The starting design was a helical minibinder of 78 residues, modelled against a SET domain-containing protein from Palleronia. Every structure and binding verdict here was computed, not measured.

The target sequence, possibly one domain of the protein: MLLVKHFVSTSSIHNLGLFIGEAVIKDCPIWRFEPEYDVEIPETILDEFDDTLRHLVLDCAEYFSDRRIYRLGNDADIFMNHSETPNLIDLGDVMIAARDIAVGEELTCDYRKVHVANYRPPGERVLEIPPP

The starting binder: MSLLKESFKRFYEQYKDILEEPKDFKPLLELFRKVIDNDDDDDDELIKELIELMKEDLQPQFLRQFVRIAVQIVIEEN

Predicted starting complex, target first:
Amino acid sequence: MLLVKHFVSTSSIHNLGLFIGEAVIKDCPIWRFEPEYDVEIPETILDEFDDTLRHLVLDCAEYFSDRRIYRLGNDADIFMNHSETPNLIDLGDVMIAARDIAVGEELTCDYRKVHVANYRPPGERVLEIPPP
Amino acid sequence: MSLLKESFKRFYEQYKDILEEPKDFKPLLELFRKVIDNDDDDDDELIKELIELMKEDLQPQFLRQFVRIAVQIVIEEN
Repeated sequence: MLLVKHFVSTSSIHNLGLFIGEAVIKDCPIWRFEPEYDVEIPETILDEFDDTLRHLVLDCAEYFSDRRIYRLGNDADIFMNHSETPNLIDLGDVMIAARDIAVGEELTCDYRKVHVANYRPPGERVLEIPPP
Repeated sequence: MSLLKESFKRFYEQYKDILEEPKDFKPLLELFRKVIDNDDDDDDELIKELIELMKEDLQPQFLRQFVRIAVQIVIEEN
């Protein structure tokens, strides 16, 4: 769940991007996982879905092998692009501002450091390598 | 209305202002309107065609949101 004013628009980085709609200071919480808002799907109930929906979940959802769950974001945070010099830091269930961020800046994170342990991006289920 | 058609309807209402901004999405939006406005229920082939266009023409994140909405509908009905 995004905790700040935001909007999605055309990105200079890639396709569509996520932009902040208000100024924030360093360390401000920007995003937090909220169980009542974000969708988590236990692996065990996936077989109860019809074939079309089950395959779509397998193609689109992030898989967390330590909890044996699939996660689908419920907010515009899914449009966040990668940067080698990101303005957000992922601490697991919360992302914070790495520096002061002015209104209208594109929000970015380092995809290599998102969802630390046992995380797998959509479409990549083959590797269950513990993070360093 | 099928689960996927209801999901498209909710997805369109949530993202229509964003999807109308980039010119590249216009053909996709026209297909959305066809699916939503069609009185025929069980248009599974049109829905499958729309899913494939979303995979080809949109960022994967839009397809994820469509799938999230469909899962949420299933959870709400159970």

The binder's fourth helix supplied most of the interface. Its Val67, Val71 and Val74 lay along a hydrophobic surface including target Phe49, Leu53 and Leu56, while its Arg64 and Arg68 reached target Glu62 and Asn74. The first two helices and the loop before the fourth gathered around target Leu16. Each variant was made from and compared with the reference, the best design so far.

## Variant 1

We begin with binder Tyr15 to Leu, Phe25 to Leu and Lys55 to Gly. The rings had touched target Phe79 and Leu16, respectively, and the lysine had paired with target Asp59. Together, these mutations were a predicted setback for binding. No reliable pose emerged, perhaps because glycine removed a salt bridge and loosened its helix.

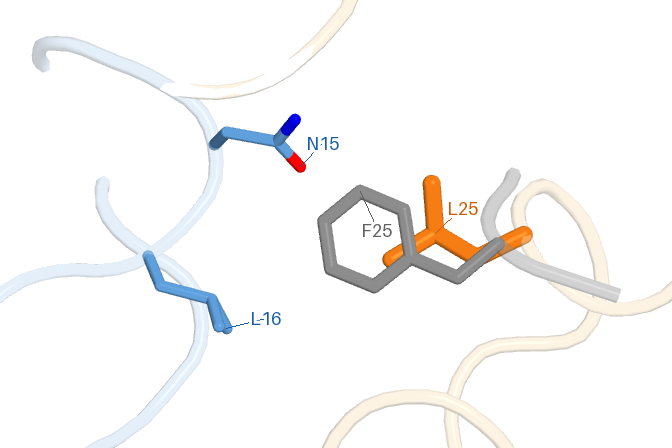
Binder Phe25 to Leu near target Asn15 and Leu16, with the old side chain gray, the new orange and target residues blue. Here and below, any dashes link polar atoms that lie close in one sampled model; the discussion ignores those that don't recur across predictions.

## Variant 2

Next came Glu21 to Gln, Gln59 to Asn and Val67 to Ile. The glutamate had hydrogen-bonded to target Ser9, and the glutamine to the backbone of target His14 and Leu16; the valine had rested on target Leu56, Val57 and Cys60. With these mutations, the binder was predicted to bind less tightly. Its placement was uncertain, leaving the cause open.

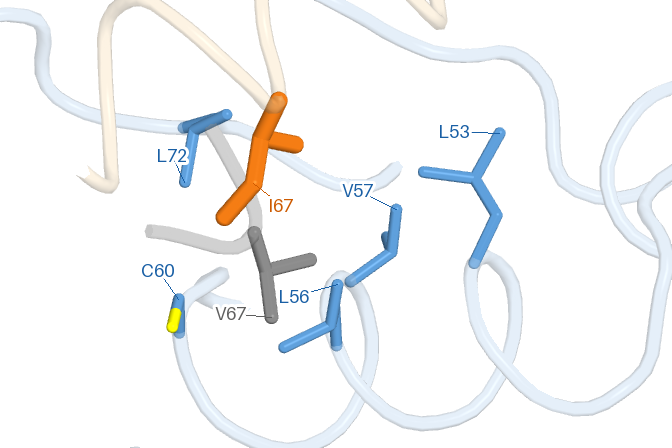
Binder Val67 to Ile near target Leu56, Val57 and Cys60.

## Variant 3

Leu50 to Ala changed a residue without steady target contact, and Gln59 to Ser shortened the loop's link to target His14 and Leu16. The computed verdict was detrimental. No trustworthy pose was found; weaker packing within the binder may have contributed.

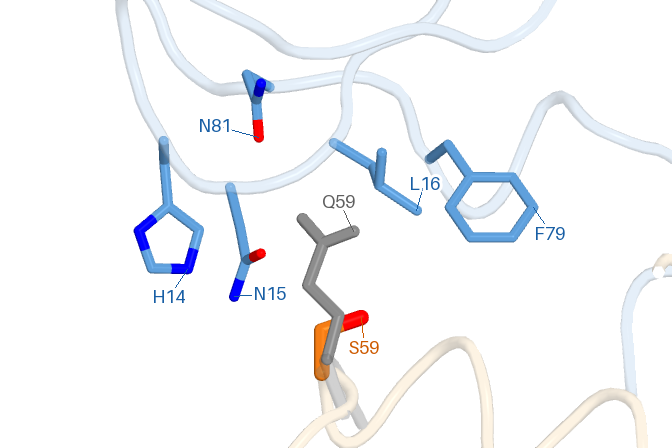
Binder Gln59 to Ser, overlaid on the earlier pose, near target His14, Asn15 and Leu16.

## Variant 4

Leu4 to Met, Gln59 to Pro and Gln65 to Val replaced residues touching target Thr52, the His14 region and Ile78, respectively. In this binder, they were a neutral change for predicted binding, and were not kept. The pose shifted: Val65 still met target Ile78, but Pro59 only grazed the target. New contacts, including binder Met54 against target Leu56, may have offset the losses.

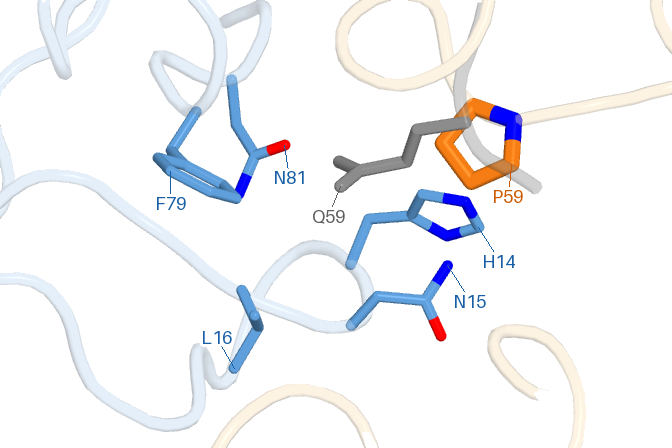
Binder Gln59 to Pro near target His14, Asn15 and Leu16.

## Variant 5

Gln61 to Tyr changed a residue lying on target Ile78 and Phe79, and Val67 to Ile revisited the patch around target Leu56. With both, the binder was expected to bind about as tightly, so the reference stayed. In a shifted pose, Tyr61 only brushed target Tyr37, while Ile67 met target Leu56, Val57 and Leu72. That patch apparently tolerated a slightly larger side chain.

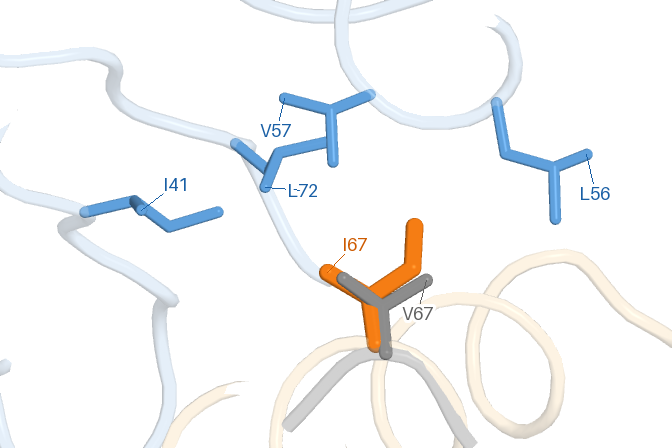
Binder Val67 to Ile near target Leu56, Val57 and Leu72, with the old binder overlaid on the new pose.

## Variant 6

Gln59 to Ser and Val67 to Ile returned, joined by Phe62 to Thr, which removed a ring from target Leu16 and Phe79. The prediction was unfavorable. With no dependable pose, the cost could not be assigned to one mutation.

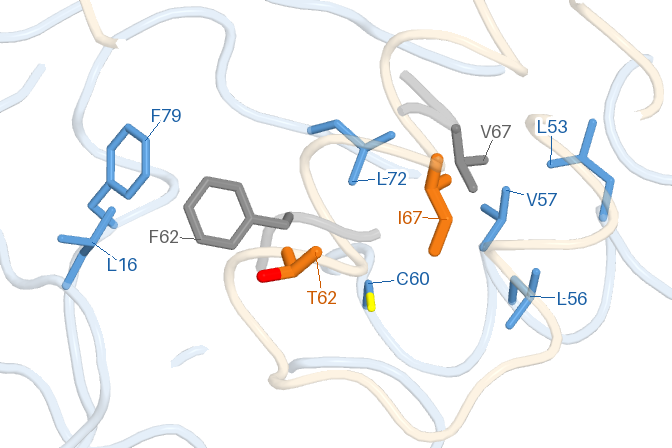
Binder Val67 to Ile and Phe62 to Thr near target Leu16, Leu56 and Phe79.

## Variant 7

Glu21 to Phe, Arg64 to Glu and Gln65 to Val altered partners of target Ser9, Glu62 and Ile78, respectively. The combination set predicted binding back. The binder could not be placed reliably, plausibly because the charge reversal at position 64 turned a salt bridge into repulsion.

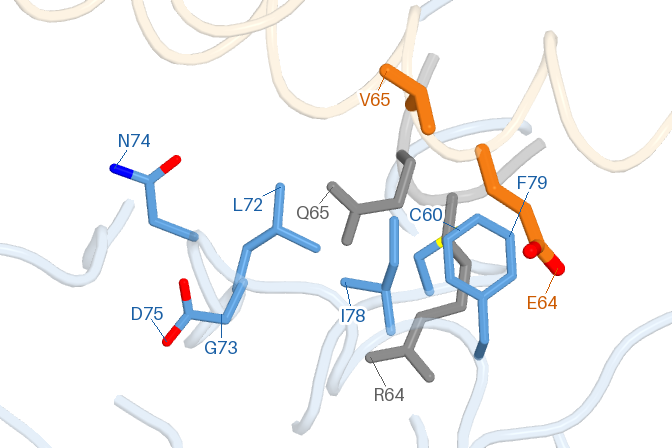
Binder Arg64 to Glu and Gln65 to Val near target Cys60, Asp75 and Ile78.

## Variant 8

Here the mutations were Leu63 to Gln, Arg68 to Tyr and Val71 to Ala. The leucine had touched target Cys60, the arginine had hydrogen-bonded to target Asn74, and the valine had nestled against target Ile41, Phe49 and Leu53. With these, the binder was modelled as binding less tightly. No clear pose formed; lost hydrophobic packing and the lost arginine were both candidate causes.

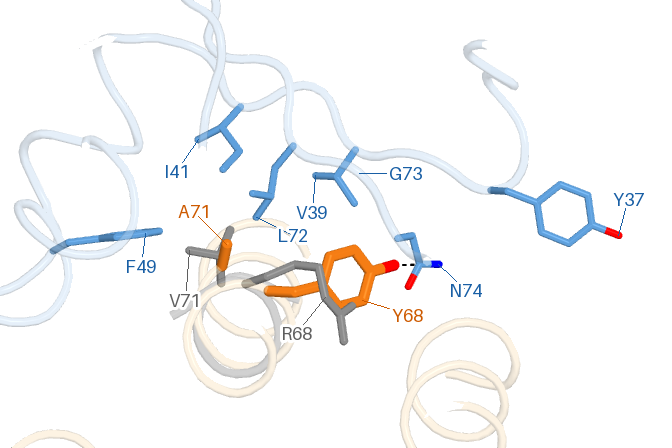
Binder Arg68 to Tyr and Val71 to Ala near target Ile41, Phe49 and Asn74.

## Variant 9

Tyr15 to Met and Arg68 to Lys changed partners of target Phe79 and Asn74, while Phe66 to Pro replaced a residue skimming target Leu56. The computed verdict was detrimental. The pose was unresolved, and proline, lacking a backbone amide hydrogen, may have disrupted the main binding helix.

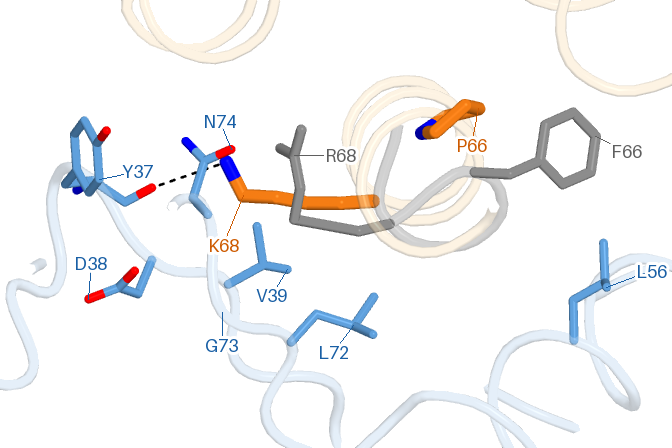
Binder Arg68 to Lys and Phe66 to Pro near target Val39, Leu56 and Asn74.

## Variant 10

Ile18 to Tyr enlarged a residue against target Val8 and Leu16, and Arg68 to Glu reversed a charge beside target Val39, Leu72 and Asn74. The pair was a setback for modelled binding. No convincing pose appeared. Like the other replacements at position 68, glutamate may have lacked arginine's combination of reach and hydrogen-bond donors.

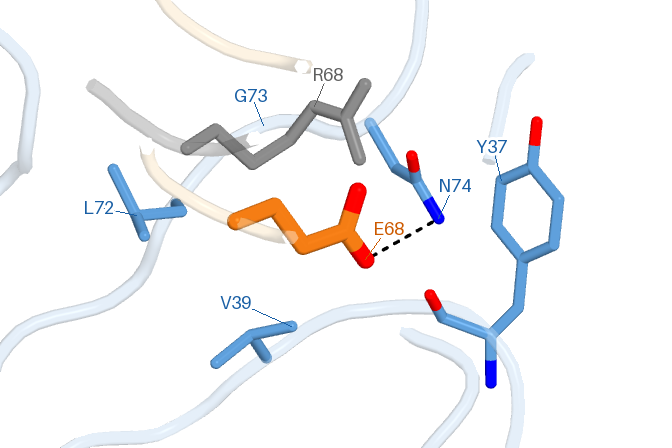
Binder Arg68 to Glu near target Val39, Leu72 and Asn74.

## Variant 11

Pro22 to Leu, Gln59 to Phe and Arg64 to Leu followed. The first two sites lay by target Leu16, while the arginine had engaged target Glu62 and the Cys60 backbone. So changed, the binder was expected to hold less tightly. Its position was uncertain, but leucine cannot make the arginine's polar bonds, a likely cost.

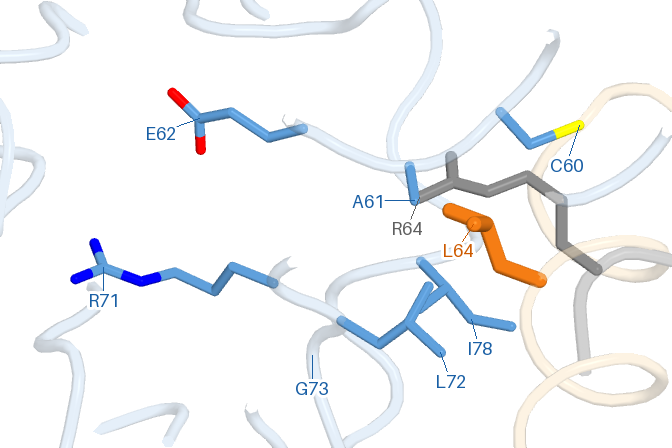
Binder Arg64 to Leu near target Cys60, Glu62 and Leu72.

## Variant 12

Ile18 to Leu, Pro22 to Asn and Phe25 to Asn changed three residues around target Leu16; the isoleucine had also touched target Val8. The computed verdict was beneficial, and this variant became the reference. Leu18 rested on target Val8 and Phe79, while neither asparagine made steady contact. Leucine may have fitted better, though the contacts did not clearly explain the gain.

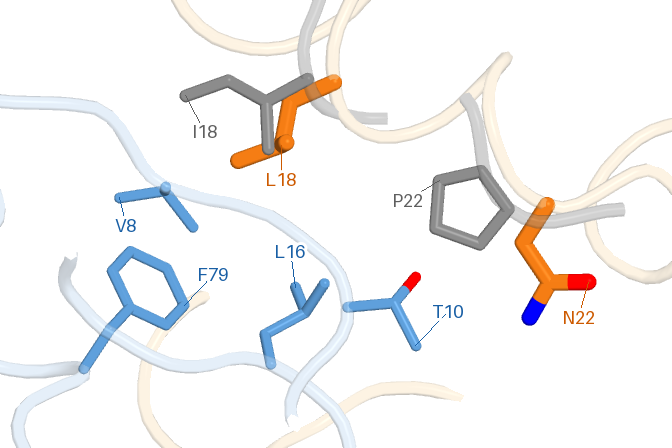
Binder Ile18 to Leu and Pro22 to Asn near target Val8, Leu16 and Phe79.

## Variant 13

Leu19 to Phe changed a residue with no steady target partner, and Ile75 to Arg one that grazed target Val39 and Glu40. In the new reference, they were a predicted setback. Arg75 hydrogen-bonded to the backbone of target Glu40, but binder Gln65, Val67 and Val71 lost contacts, suggesting a less well seated helix.

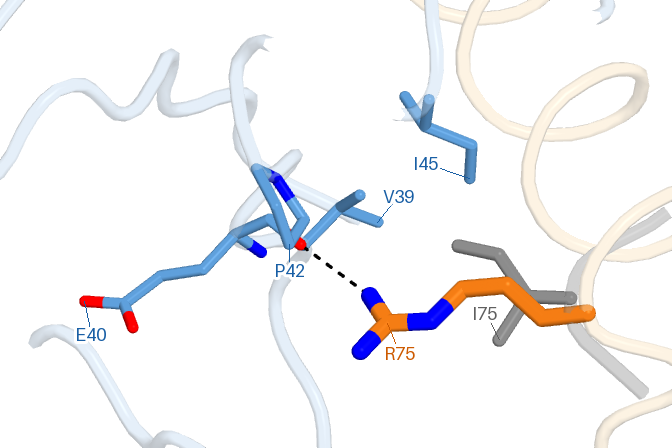
Binder Ile75 to Arg near target Val39 and Glu40.

## Variant 14

Gln61 to Arg, Leu63 to Met and Val74 to Trp came together. The glutamine had engaged target Ile78 and Phe79, the leucine target Cys60, and the valine target Phe49. With these, the binder was predicted to bind more tightly, and all three were carried forward. Arg61 stayed on target Phe79 and Met63 on target Cys60, while Trp74 spread across target Ile45, Glu48, Phe49 and Leu53. Its broad ring plausibly helped by covering surface beyond valine's reach, though it was never tested alone.

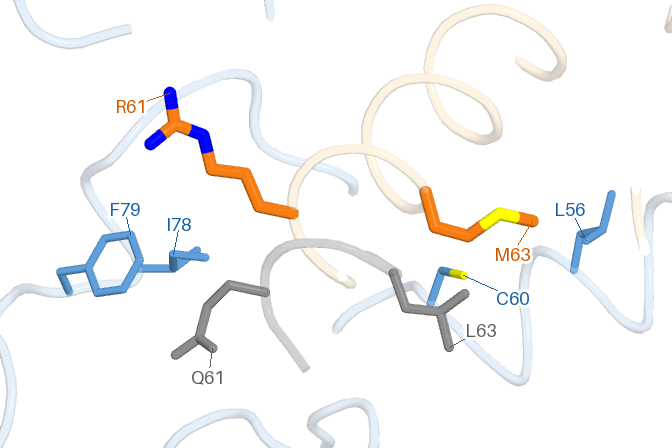
Binder Gln61 to Arg and Leu63 to Met near target Cys60, Ile78 and Phe79.

## Variant 15

Asp57 to Ile and Phe62 to Lys changed two residues that had no steady target contact in this reference. The computed verdict was strongly beneficial, and both were kept. The pose shifted, and the Ile57 backbone hydrogen-bonded to target His14. Lys62 lay against target His14, Leu16 and Phe79, hydrogen-bonding to target His14, Asn81 and the Leu16 backbone. Lysine's hydrocarbon stem and polar tip seemed to suit this mixed site, although the two mutations were not separated.

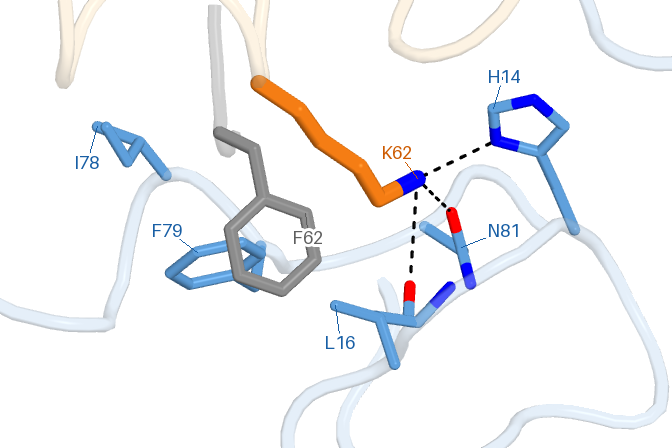
Binder Phe62 to Lys near target His14, Leu16, Phe79 and Asn81, with the old binder overlaid on the new pose.

## Variant 16

Leu58 to Met altered a residue brushing target His14 and Asn15, and Lys62 to Ile replaced the lysine just described. Together, they were a large setback for predicted binding. Met58 met target Asn15, and Ile62 met target Ile78 and Phe79, but this packing apparently could not replace the lysine's hydrogen bonds.

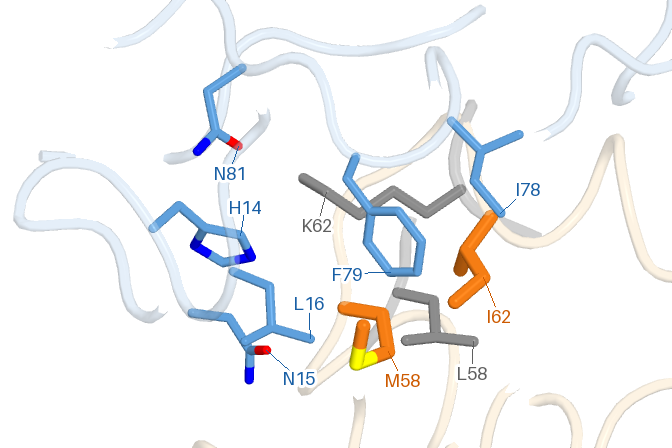
Binder Lys62 to Ile and Leu58 to Met near target His14, Asn15 and Phe79.

## Variant 17

Leu19 to Val and Ile51 to Val trimmed residues lightly touching target Leu16 and Leu56, and Arg64 to His changed the partner of target Glu62. With these, the binder was expected to bind far less tightly. His64 hydrogen-bonded to the backbone of target Cys60 and Gly73 but made no salt bridge. Binder Arg61 paired with target Glu62 and Asp77 while losing bonds to the target backbone, possibly a poor exchange.

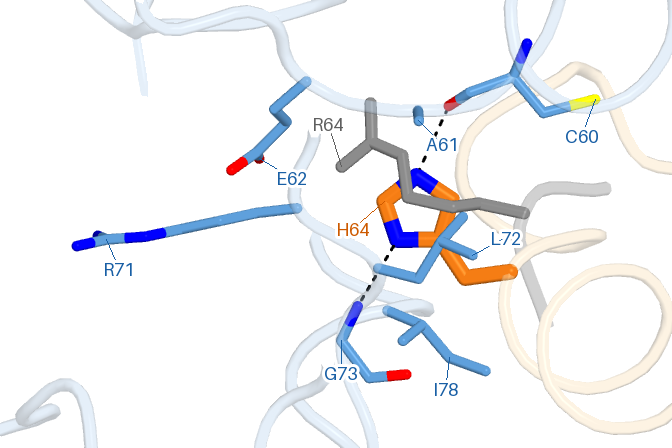
Binder Arg64 to His near target Cys60, Glu62 and Gly73.

## Variant 18

This variant combined Gln59 to Ala, Arg61 to Lys and Val71 to Ala. The glutamine had touched target His14, the arginine had bonded to the backbone of target Asp77, Ile78 and Met80, and the valine had met target Ile41, Phe49 and Leu72. The computed verdict was strongly detrimental. Ala59 and Lys61 touched target Tyr111, and the lysine paired with target Asp77. However, the arginine's backbone bonds vanished and Ala71 fell short of target Leu72, either of which may have mattered.

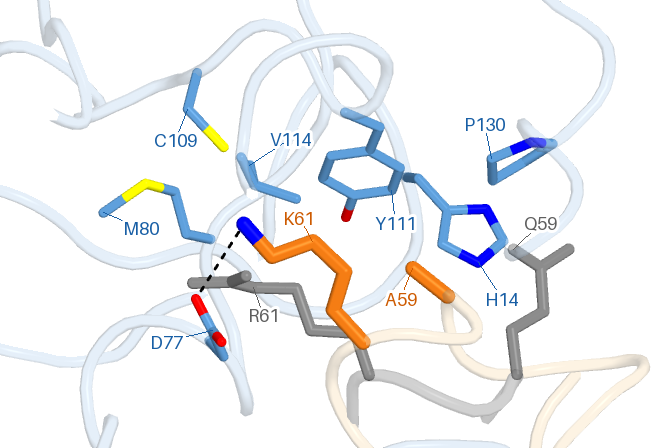
Binder Arg61 to Lys and Gln59 to Ala near target His14, Asp77 and Tyr111.

## What the predictions favored

The best design was variant 15, with a confidently modelled interface and far better predicted binding than the start. It carried Ile18 to Leu, Pro22 to Asn, Phe25 to Asn, Asp57 to Ile, Gln61 to Arg, Phe62 to Lys, Leu63 to Met and Val74 to Trp.

Its sequence: MSLLKESFKRFYEQYKDLLEENKDNKPLLELFRKVIDNDDDDDDELIKELIELMKEILQPRKMRQFVRIAVQIWIEEN

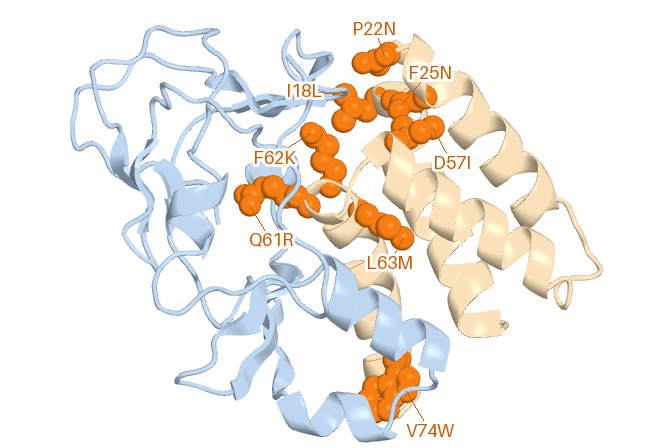
The final complex, with the target pale blue, the binder pale orange and side chains differing from the start as orange spheres.

Because mutations always came in groups, the lessons for single positions remain inferences. The predictions favored a fourth helix with hydrophobic side chains toward its end: valine at binder positions 67 and 71, and tryptophan at 74 over target Phe49. Earlier in that helix, they favored long, positively charged hydrogen-bond donors: Arg61 for the backbone around target Ile78, Lys62 for target His14 and Asn81, Arg64 for target Glu62, and Arg68 for target Asn74. Binder Tyr15 and Leu18 added packing from the first helix.

The predictions disfavored variants that replaced those basic residues, even swapping arginine for lysine, as well as those that shrank binder Val71 to alanine or put proline in the middle of the binding helix.